# A nanobody against a nitrous oxide reductase maturation protein

The target is a bacterial outer-membrane lipoprotein, the nitrous oxide reductase maturation protein, or possibly one domain of it. The site spans several strands and neighbouring loops, mixing hydrophobic side chains with polar and charged ones. All structures and outcomes here are a model's predictions, plausible but never measured.

Target sequence: MNIVDKQHAAQYVTKKGKQFKFDAIECMVNQLREVDEKDIAVIVVSDYGNPGEMTDGVKAIYLVSPKIKSPMGAFLSAFGEKEKAALTQKDFTGELYDWNAIKAKLAKD

Starting nanobody: EVQLVESGGGVVQPGGSLRLSCVASRIIPRNELMAWYRQTPGNQRDWLATIANKRFAVYADSVKGRFTVSRDNAKNTVYLQMNSLRPEDTALYYCRDETNDYWGQGTLVTVSS

Numbering runs sequentially along each chain, without an antibody scheme. Initially, the binder's Leu33 and Phe56 cover a patch around target Val42 and Val44, while its Arg30 and Asp46 form salt bridges with target Glu53 and Lys16. Its CDR3 loop lies by target Val13, Gly17 and Lys21. Each variant is built from, and compared with, the incumbent, the best design so far.

## His55 and Met56

The binder takes histidine in place of Arg55, which has no stable contact, and methionine in place of Phe56, which rests on target Val42, Val44 and Asp56. Predicted binding is essentially unchanged, and the incumbent stays. Methionine covers target Val44, Thr55 and Asp56, suggesting that an aromatic ring is dispensable.

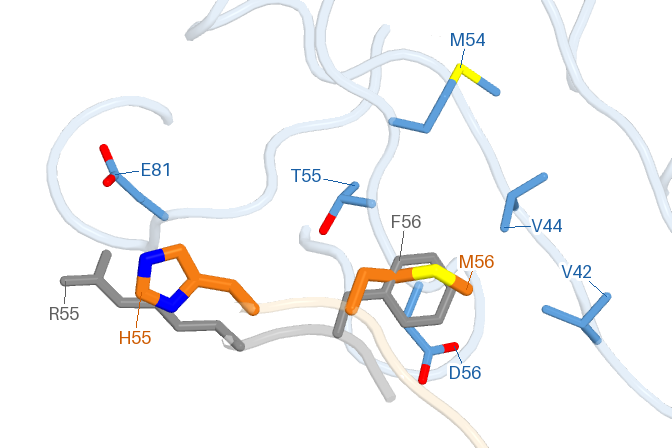
His55 and Met56 near target Val42, Val44 and Asp56, with old side chains gray, new ones orange and target residues blue. These views use one predicted model apiece and draw its polar contacts as dashes; the text goes by what most predictions agree on, which may be fewer bonds.

## Asp53 and Gly56

Next come aspartate in place of Asn53, which grazes target Glu53 and Met54, and glycine in place of Phe56 on the valine patch. The pair is predicted to diminish binding sharply. No reliable pose emerges; lost hydrophobic cover or charge repulsion could be responsible.

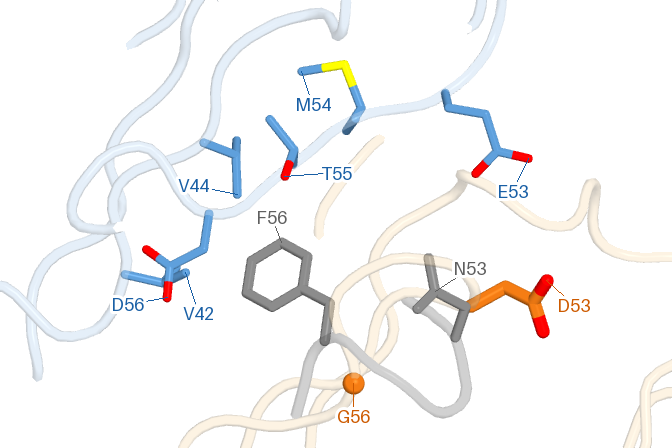
Asp53 and Gly56, overlaid on the incumbent's pose, near target Val42, Val44 and Glu53.

## Ser50 and Tyr56

This variant has serine in place of Thr50, which brushes target Val42, and tyrosine in place of neighbouring Phe56. By the model, it is much less likely to bind. Its placement is uncertain, perhaps because both replacements make the surface facing the valines more polar.

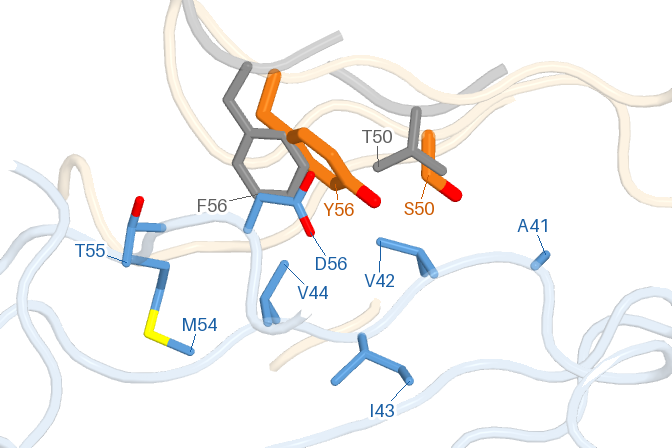
Ser50 and Tyr56 beside target Val42 and Val44.

## Glu50 and Lys98

Glutamate goes in place of Thr50, beside target Val42, and lysine in place of Glu98, which leans on target Val13. Predicted binding falls steeply. No dependable complex forms, and either new charge may be poorly accommodated.

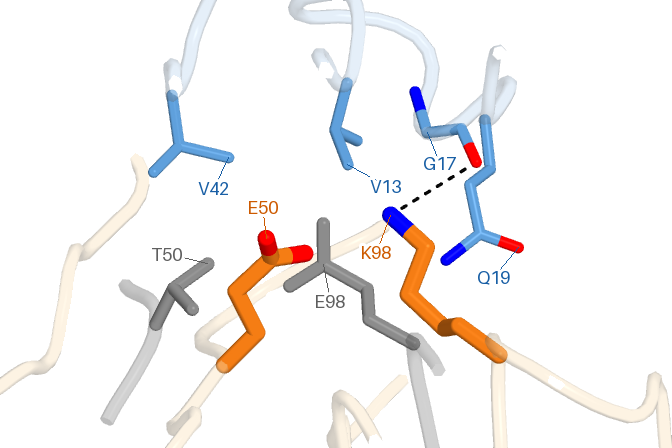
Glu50 and Lys98 near target Val13 and Val42.

## Gln98

The sole replacement is glutamine in place of Glu98, against target Val13. It is predicted to diminish binding. Glutamine keeps that contact and adds a backbone hydrogen bond to target Gln19. However, the binder's Asp46 and Trp47 lose their polar bonds to target Lys16 and Lys15, which may outweigh the gain.

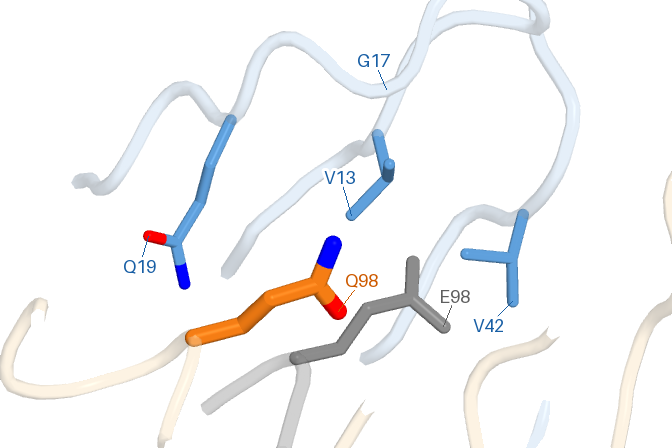
Gln98 beside target Val13 and Gln19.

## Tyr101

CDR3 receives tyrosine in place of Asp101, which only skims target Gln19. The variant is far less likely to bind, by the model. With no trustworthy pose, the cause stays unclear.

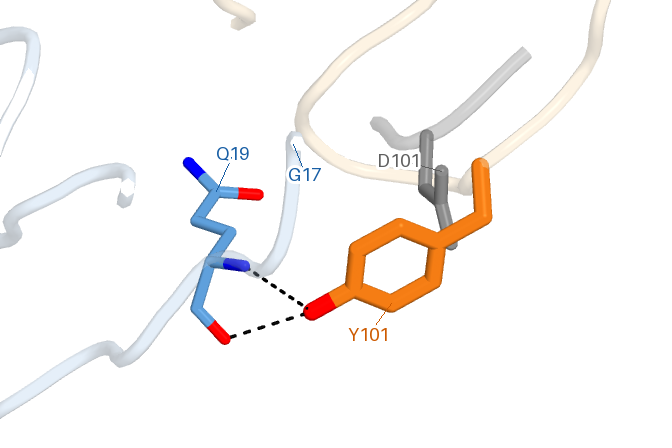
Tyr101 near target Gly17 and Gln19.

## His30 and Gln50

Here histidine stands in place of Arg30, the partner of target Glu53, and glutamine in place of Thr50, by target Val42. The model predicts greatly diminished binding and cannot settle on a pose. Shorter, mostly neutral histidine probably forfeits the salt bridge, though glutamine may also contribute.

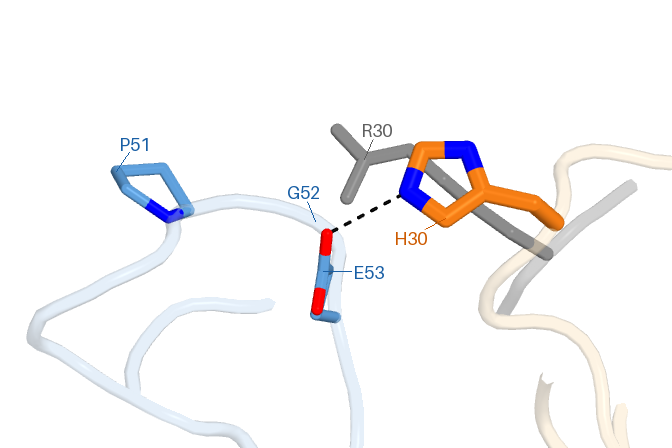
His30 near target Pro51, Gly52 and Glu53.

## Ser29 and Thr32

CDR1 takes serine in place of Pro29 and threonine in place of Glu32, neither of which holds a lasting target contact. The pair is predicted to boost binding and is carried into a new incumbent. The new residues also lack stable contacts, so any benefit is presumably indirect, perhaps through loop shape.

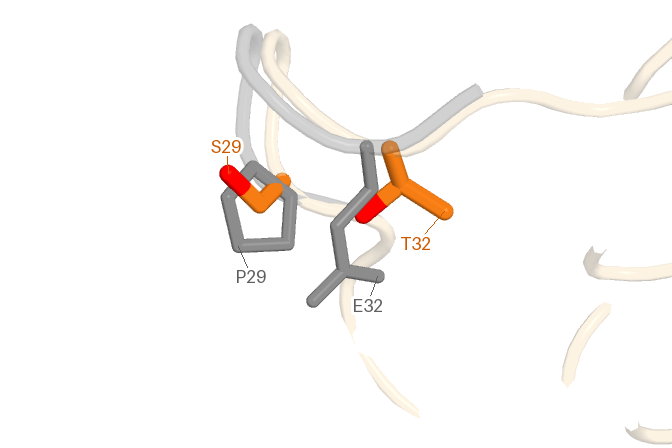
Ser29 and Thr32, with no target residue close enough to draw.

## Gln98 and Tyr101

Two replacements return together: glutamine in place of Glu98, on target Val13, and tyrosine in place of Asp101, at the edge of target Gln19. This variant is more likely to bind, by the model, and becomes the incumbent.

Tyrosine lies against target Lys18 and Gln19 and hydrogen-bonds to the latter's backbone. The binder's Tyr37 and Thr99 gain backbone-mediated bonds, although Asp46 loses its salt bridge. Each replacement was unfavourable alone, so they may cooperate or depend on the altered CDR1.

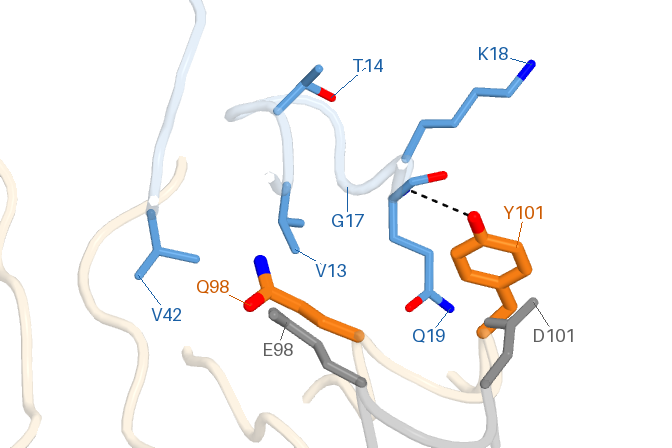
Gln98 and Tyr101 near target Val13, Lys18 and Gln19.

## Met58 and Asn96

The binder gets methionine in place of Val58, which lightly touches target Ala41, Val42 and Asp56, and asparagine in place of Arg96, which hydrogen-bonds to target Gly17's backbone. Predicted binding drops heavily. No credible pose remains; methionine may crowd the interface, or asparagine may be too short.

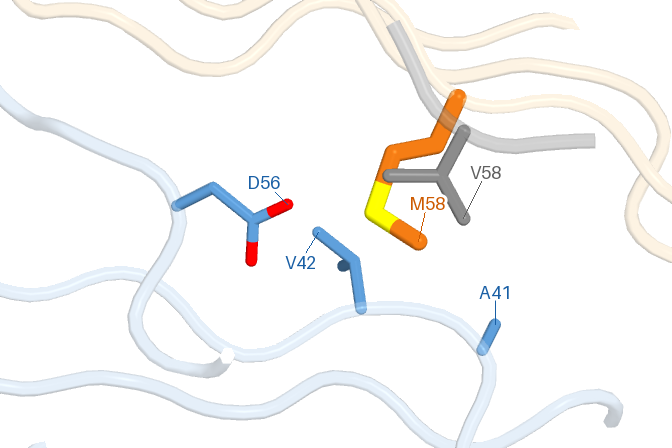
Met58 near target Ala41, Val42 and Asp56.

## Val50 and Arg56

Valine appears in place of Thr50, now resting on target Val42, and arginine in place of Phe56, covering target Val42, Val44, Thr55 and Asp56. Binding becomes much less likely, by the model. The pose is unresolved, plausibly because arginine brings charge onto hydrophobic surface.

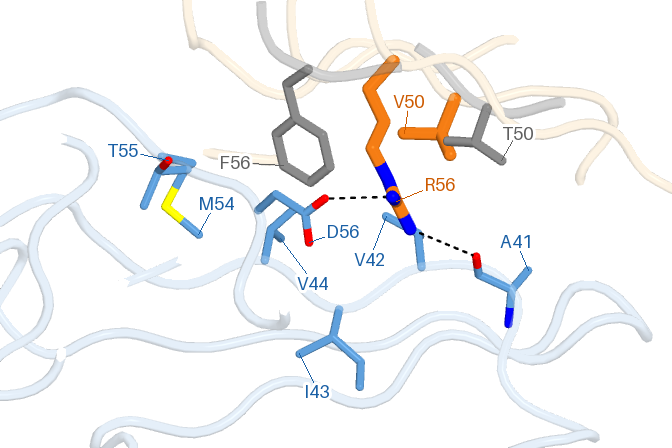
Val50 and Arg56 near target Val42, Val44 and Asp56.

## Leu52 and Leu56

Leucine goes in place of both Ala52, which grazes target Met54, and Phe56, over the valine patch. Together they are predicted to diminish binding. Leu52 presses on Met54, but Leu56 retains only target Val42 and Asp56, and the binder's Thr99 loses its bond to target Gln19. The pair may simply fit less well.

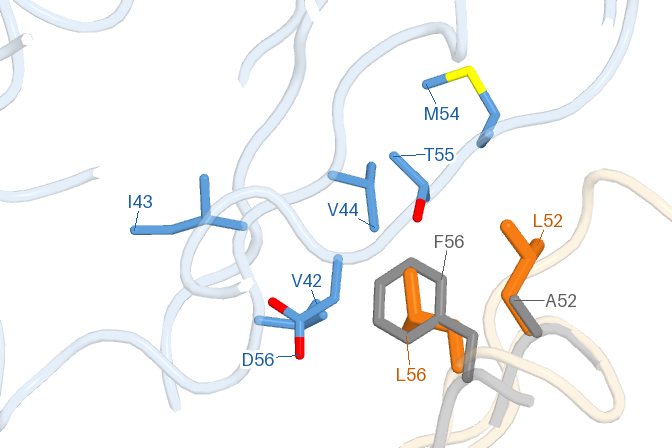
Leu52 and Leu56 near target Val42, Met54 and Asp56.

## Trp31 and Thr96

This variant carries tryptophan in place of Asn31, which contacts target Met54, and threonine in place of Arg96, bonded to target Gly17. The model predicts a large loss of binding. Tryptophan spreads over target Lys6, Gly52 and Met54, but threonine makes no lasting contact and CDR3 loosens elsewhere, possibly cancelling any benefit.

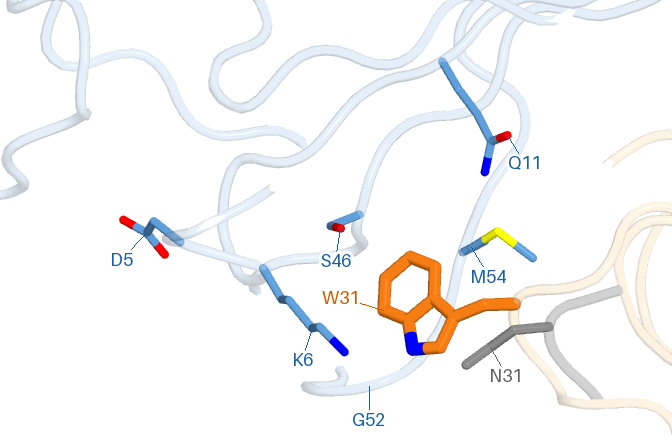
Trp31 near target Lys6, Gly52 and Met54.

## Val56

The only replacement is valine in place of Phe56, which covers target Val42, Val44, Thr55 and Asp56. It is predicted to boost binding greatly and gives the new incumbent.

Valine keeps only Thr55 and Asp56, and the nanobody shifts. Its Asn31 gains a backbone hydrogen bond to target Gln11, and its Leu33 meets target Gln11 and Met54, while some contacts around target Lys15, Lys18 and Gln19 go. The smaller side chain seemingly permits a better overall fit.

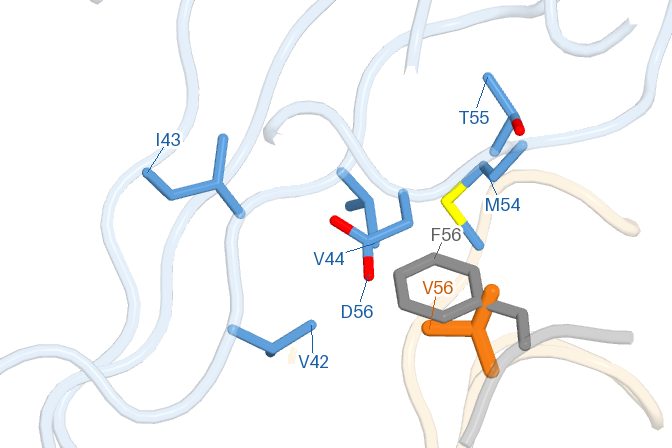
Val56 near target Val42, Val44, Thr55 and Asp56.

## Lys53 and Gln99

Lysine comes in place of Asn53, now hydrogen-bonded to target Met54's backbone, and glutamine in place of Thr99, bonded to target Gln11 and Lys21. By the model, binding is far less likely. No firm pose is found; longer side chains may disrupt these close-range bonds.

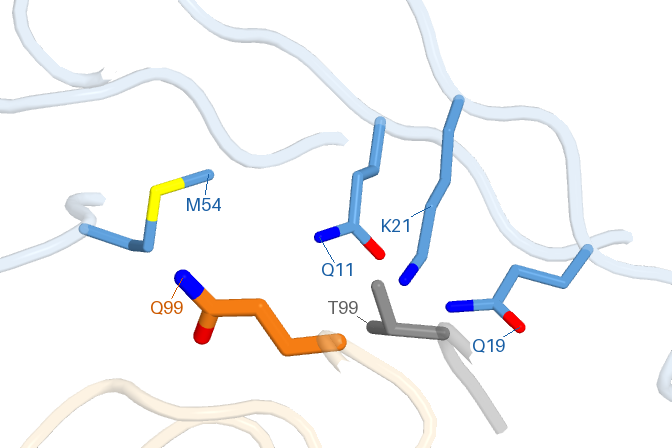
Gln99 near target Gln11, Gln19 and Lys21.

## Arg31 and Ala98

The replacements are arginine in place of Asn31, bonded to target Gln11, and alanine in place of Gln98, which contacts target Val13 and Gln19 and bonds to target Gly17. They are predicted to diminish binding severely. Arginine keeps the backbone bond but meets the like-charged target Lys6, while alanine scarcely reaches glutamine's partners. Either could be costly.

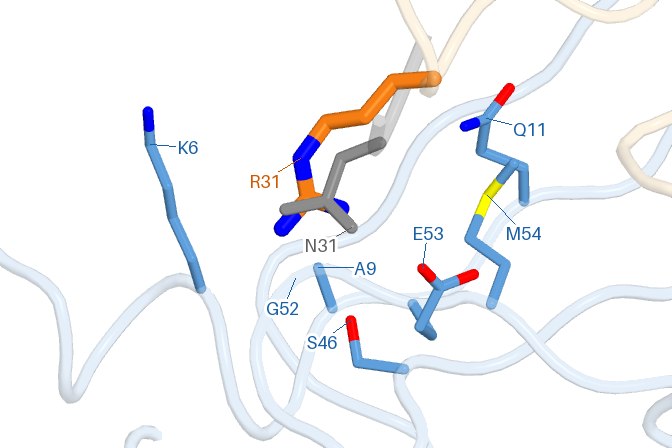
Arg31 near target Lys6 and Gln11.

## Leu52 and Asp101

Leucine returns in place of Ala52, on target Met54, with aspartate in place of Tyr101, which lies along target Gln19 and Lys21. Predicted binding is much weaker. Leucine adds target Val44, but aspartate holds nothing steadily, and the binder's Asn31 and Leu33 lose target Gln11. Both crowding and the missing ring are plausible causes.

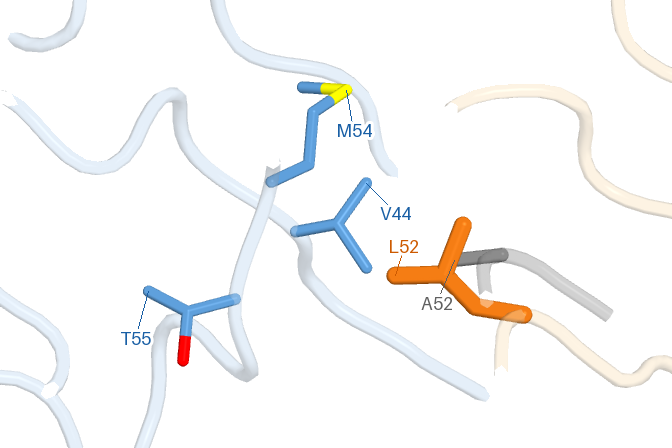
Leu52 beside target Val44 and Met54.

## Thr56

The binder takes threonine in place of Val56, which sits against target Thr55 and Asp56. This is predicted to diminish binding drastically, leaving no convincing pose. Threonine resembles valine in shape but swaps a methyl for a hydroxyl, so the position probably needs nonpolar character.

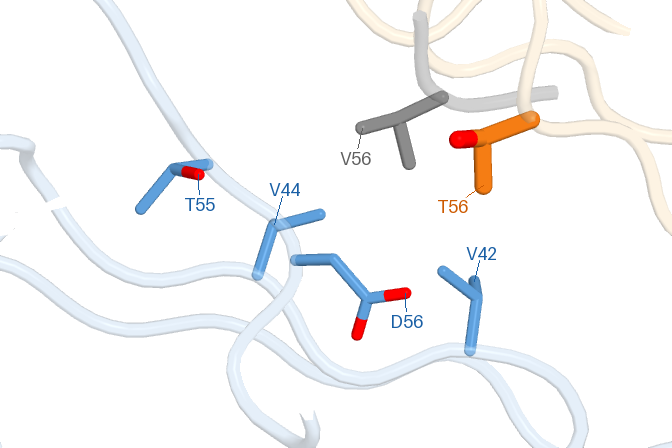
Thr56 near target Thr55 and Asp56.

## Asp53

This time aspartate goes alone in place of Asn53, which hydrogen-bonds to target Met54's backbone. The variant is much less likely to bind, by the model. Aspartate keeps no stable contact, probably because it lacks asparagine's hydrogen-bond donor and brings negative charge near target Glu53.

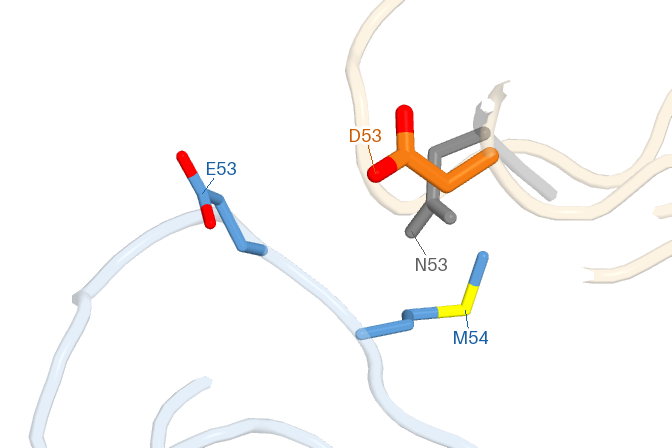
Asp53 near target Glu53 and Met54.

## What the predictions favor

The best design carries Ser29, Thr32, Val56, Gln98 and Tyr101. It has a confidently modelled interface and is predicted to bind far better than the start.

Final nanobody: EVQLVESGGGVVQPGGSLRLSCVASRIISRNTLMAWYRQTPGNQRDWLATIANKRVAVYADSVKGRFTVSRDNAKNTVYLQMNSLRPEDTALYYCRDQTNYYWGQGTLVTVSS

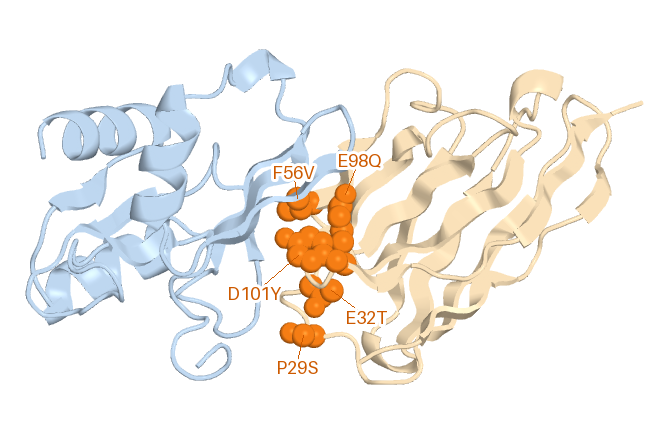
The final complex, target pale blue and binder pale orange, with side chains changed from the start as orange spheres.

The predictions favor a compact nonpolar residue at binder position 56 and a neutral hydrogen-bond donor at 53, the lessons best isolated by single replacements. Around them, the binder's Leu33, Trp47, Ala52 and Val58 cover target Ala41, Val42, Val44 and Met54, while its Arg30 supplies positive charge for target Glu53.

Across the site, the model favors uncharged hydrogen-bonding side chains: Gln98 and Tyr101 together against target Gln19, Thr99 at target Gln11, and Tyr37 at target Gly17. The binder's Asn31 adds a backbone bond to Gln11.

The clearest things to avoid are threonine at 56 and aspartate at 53. Extra bulk at 31 or 52 and replacements at 50 or 96 also fare poorly in the predictions, but only in pairs, so their individual costs remain uncertain.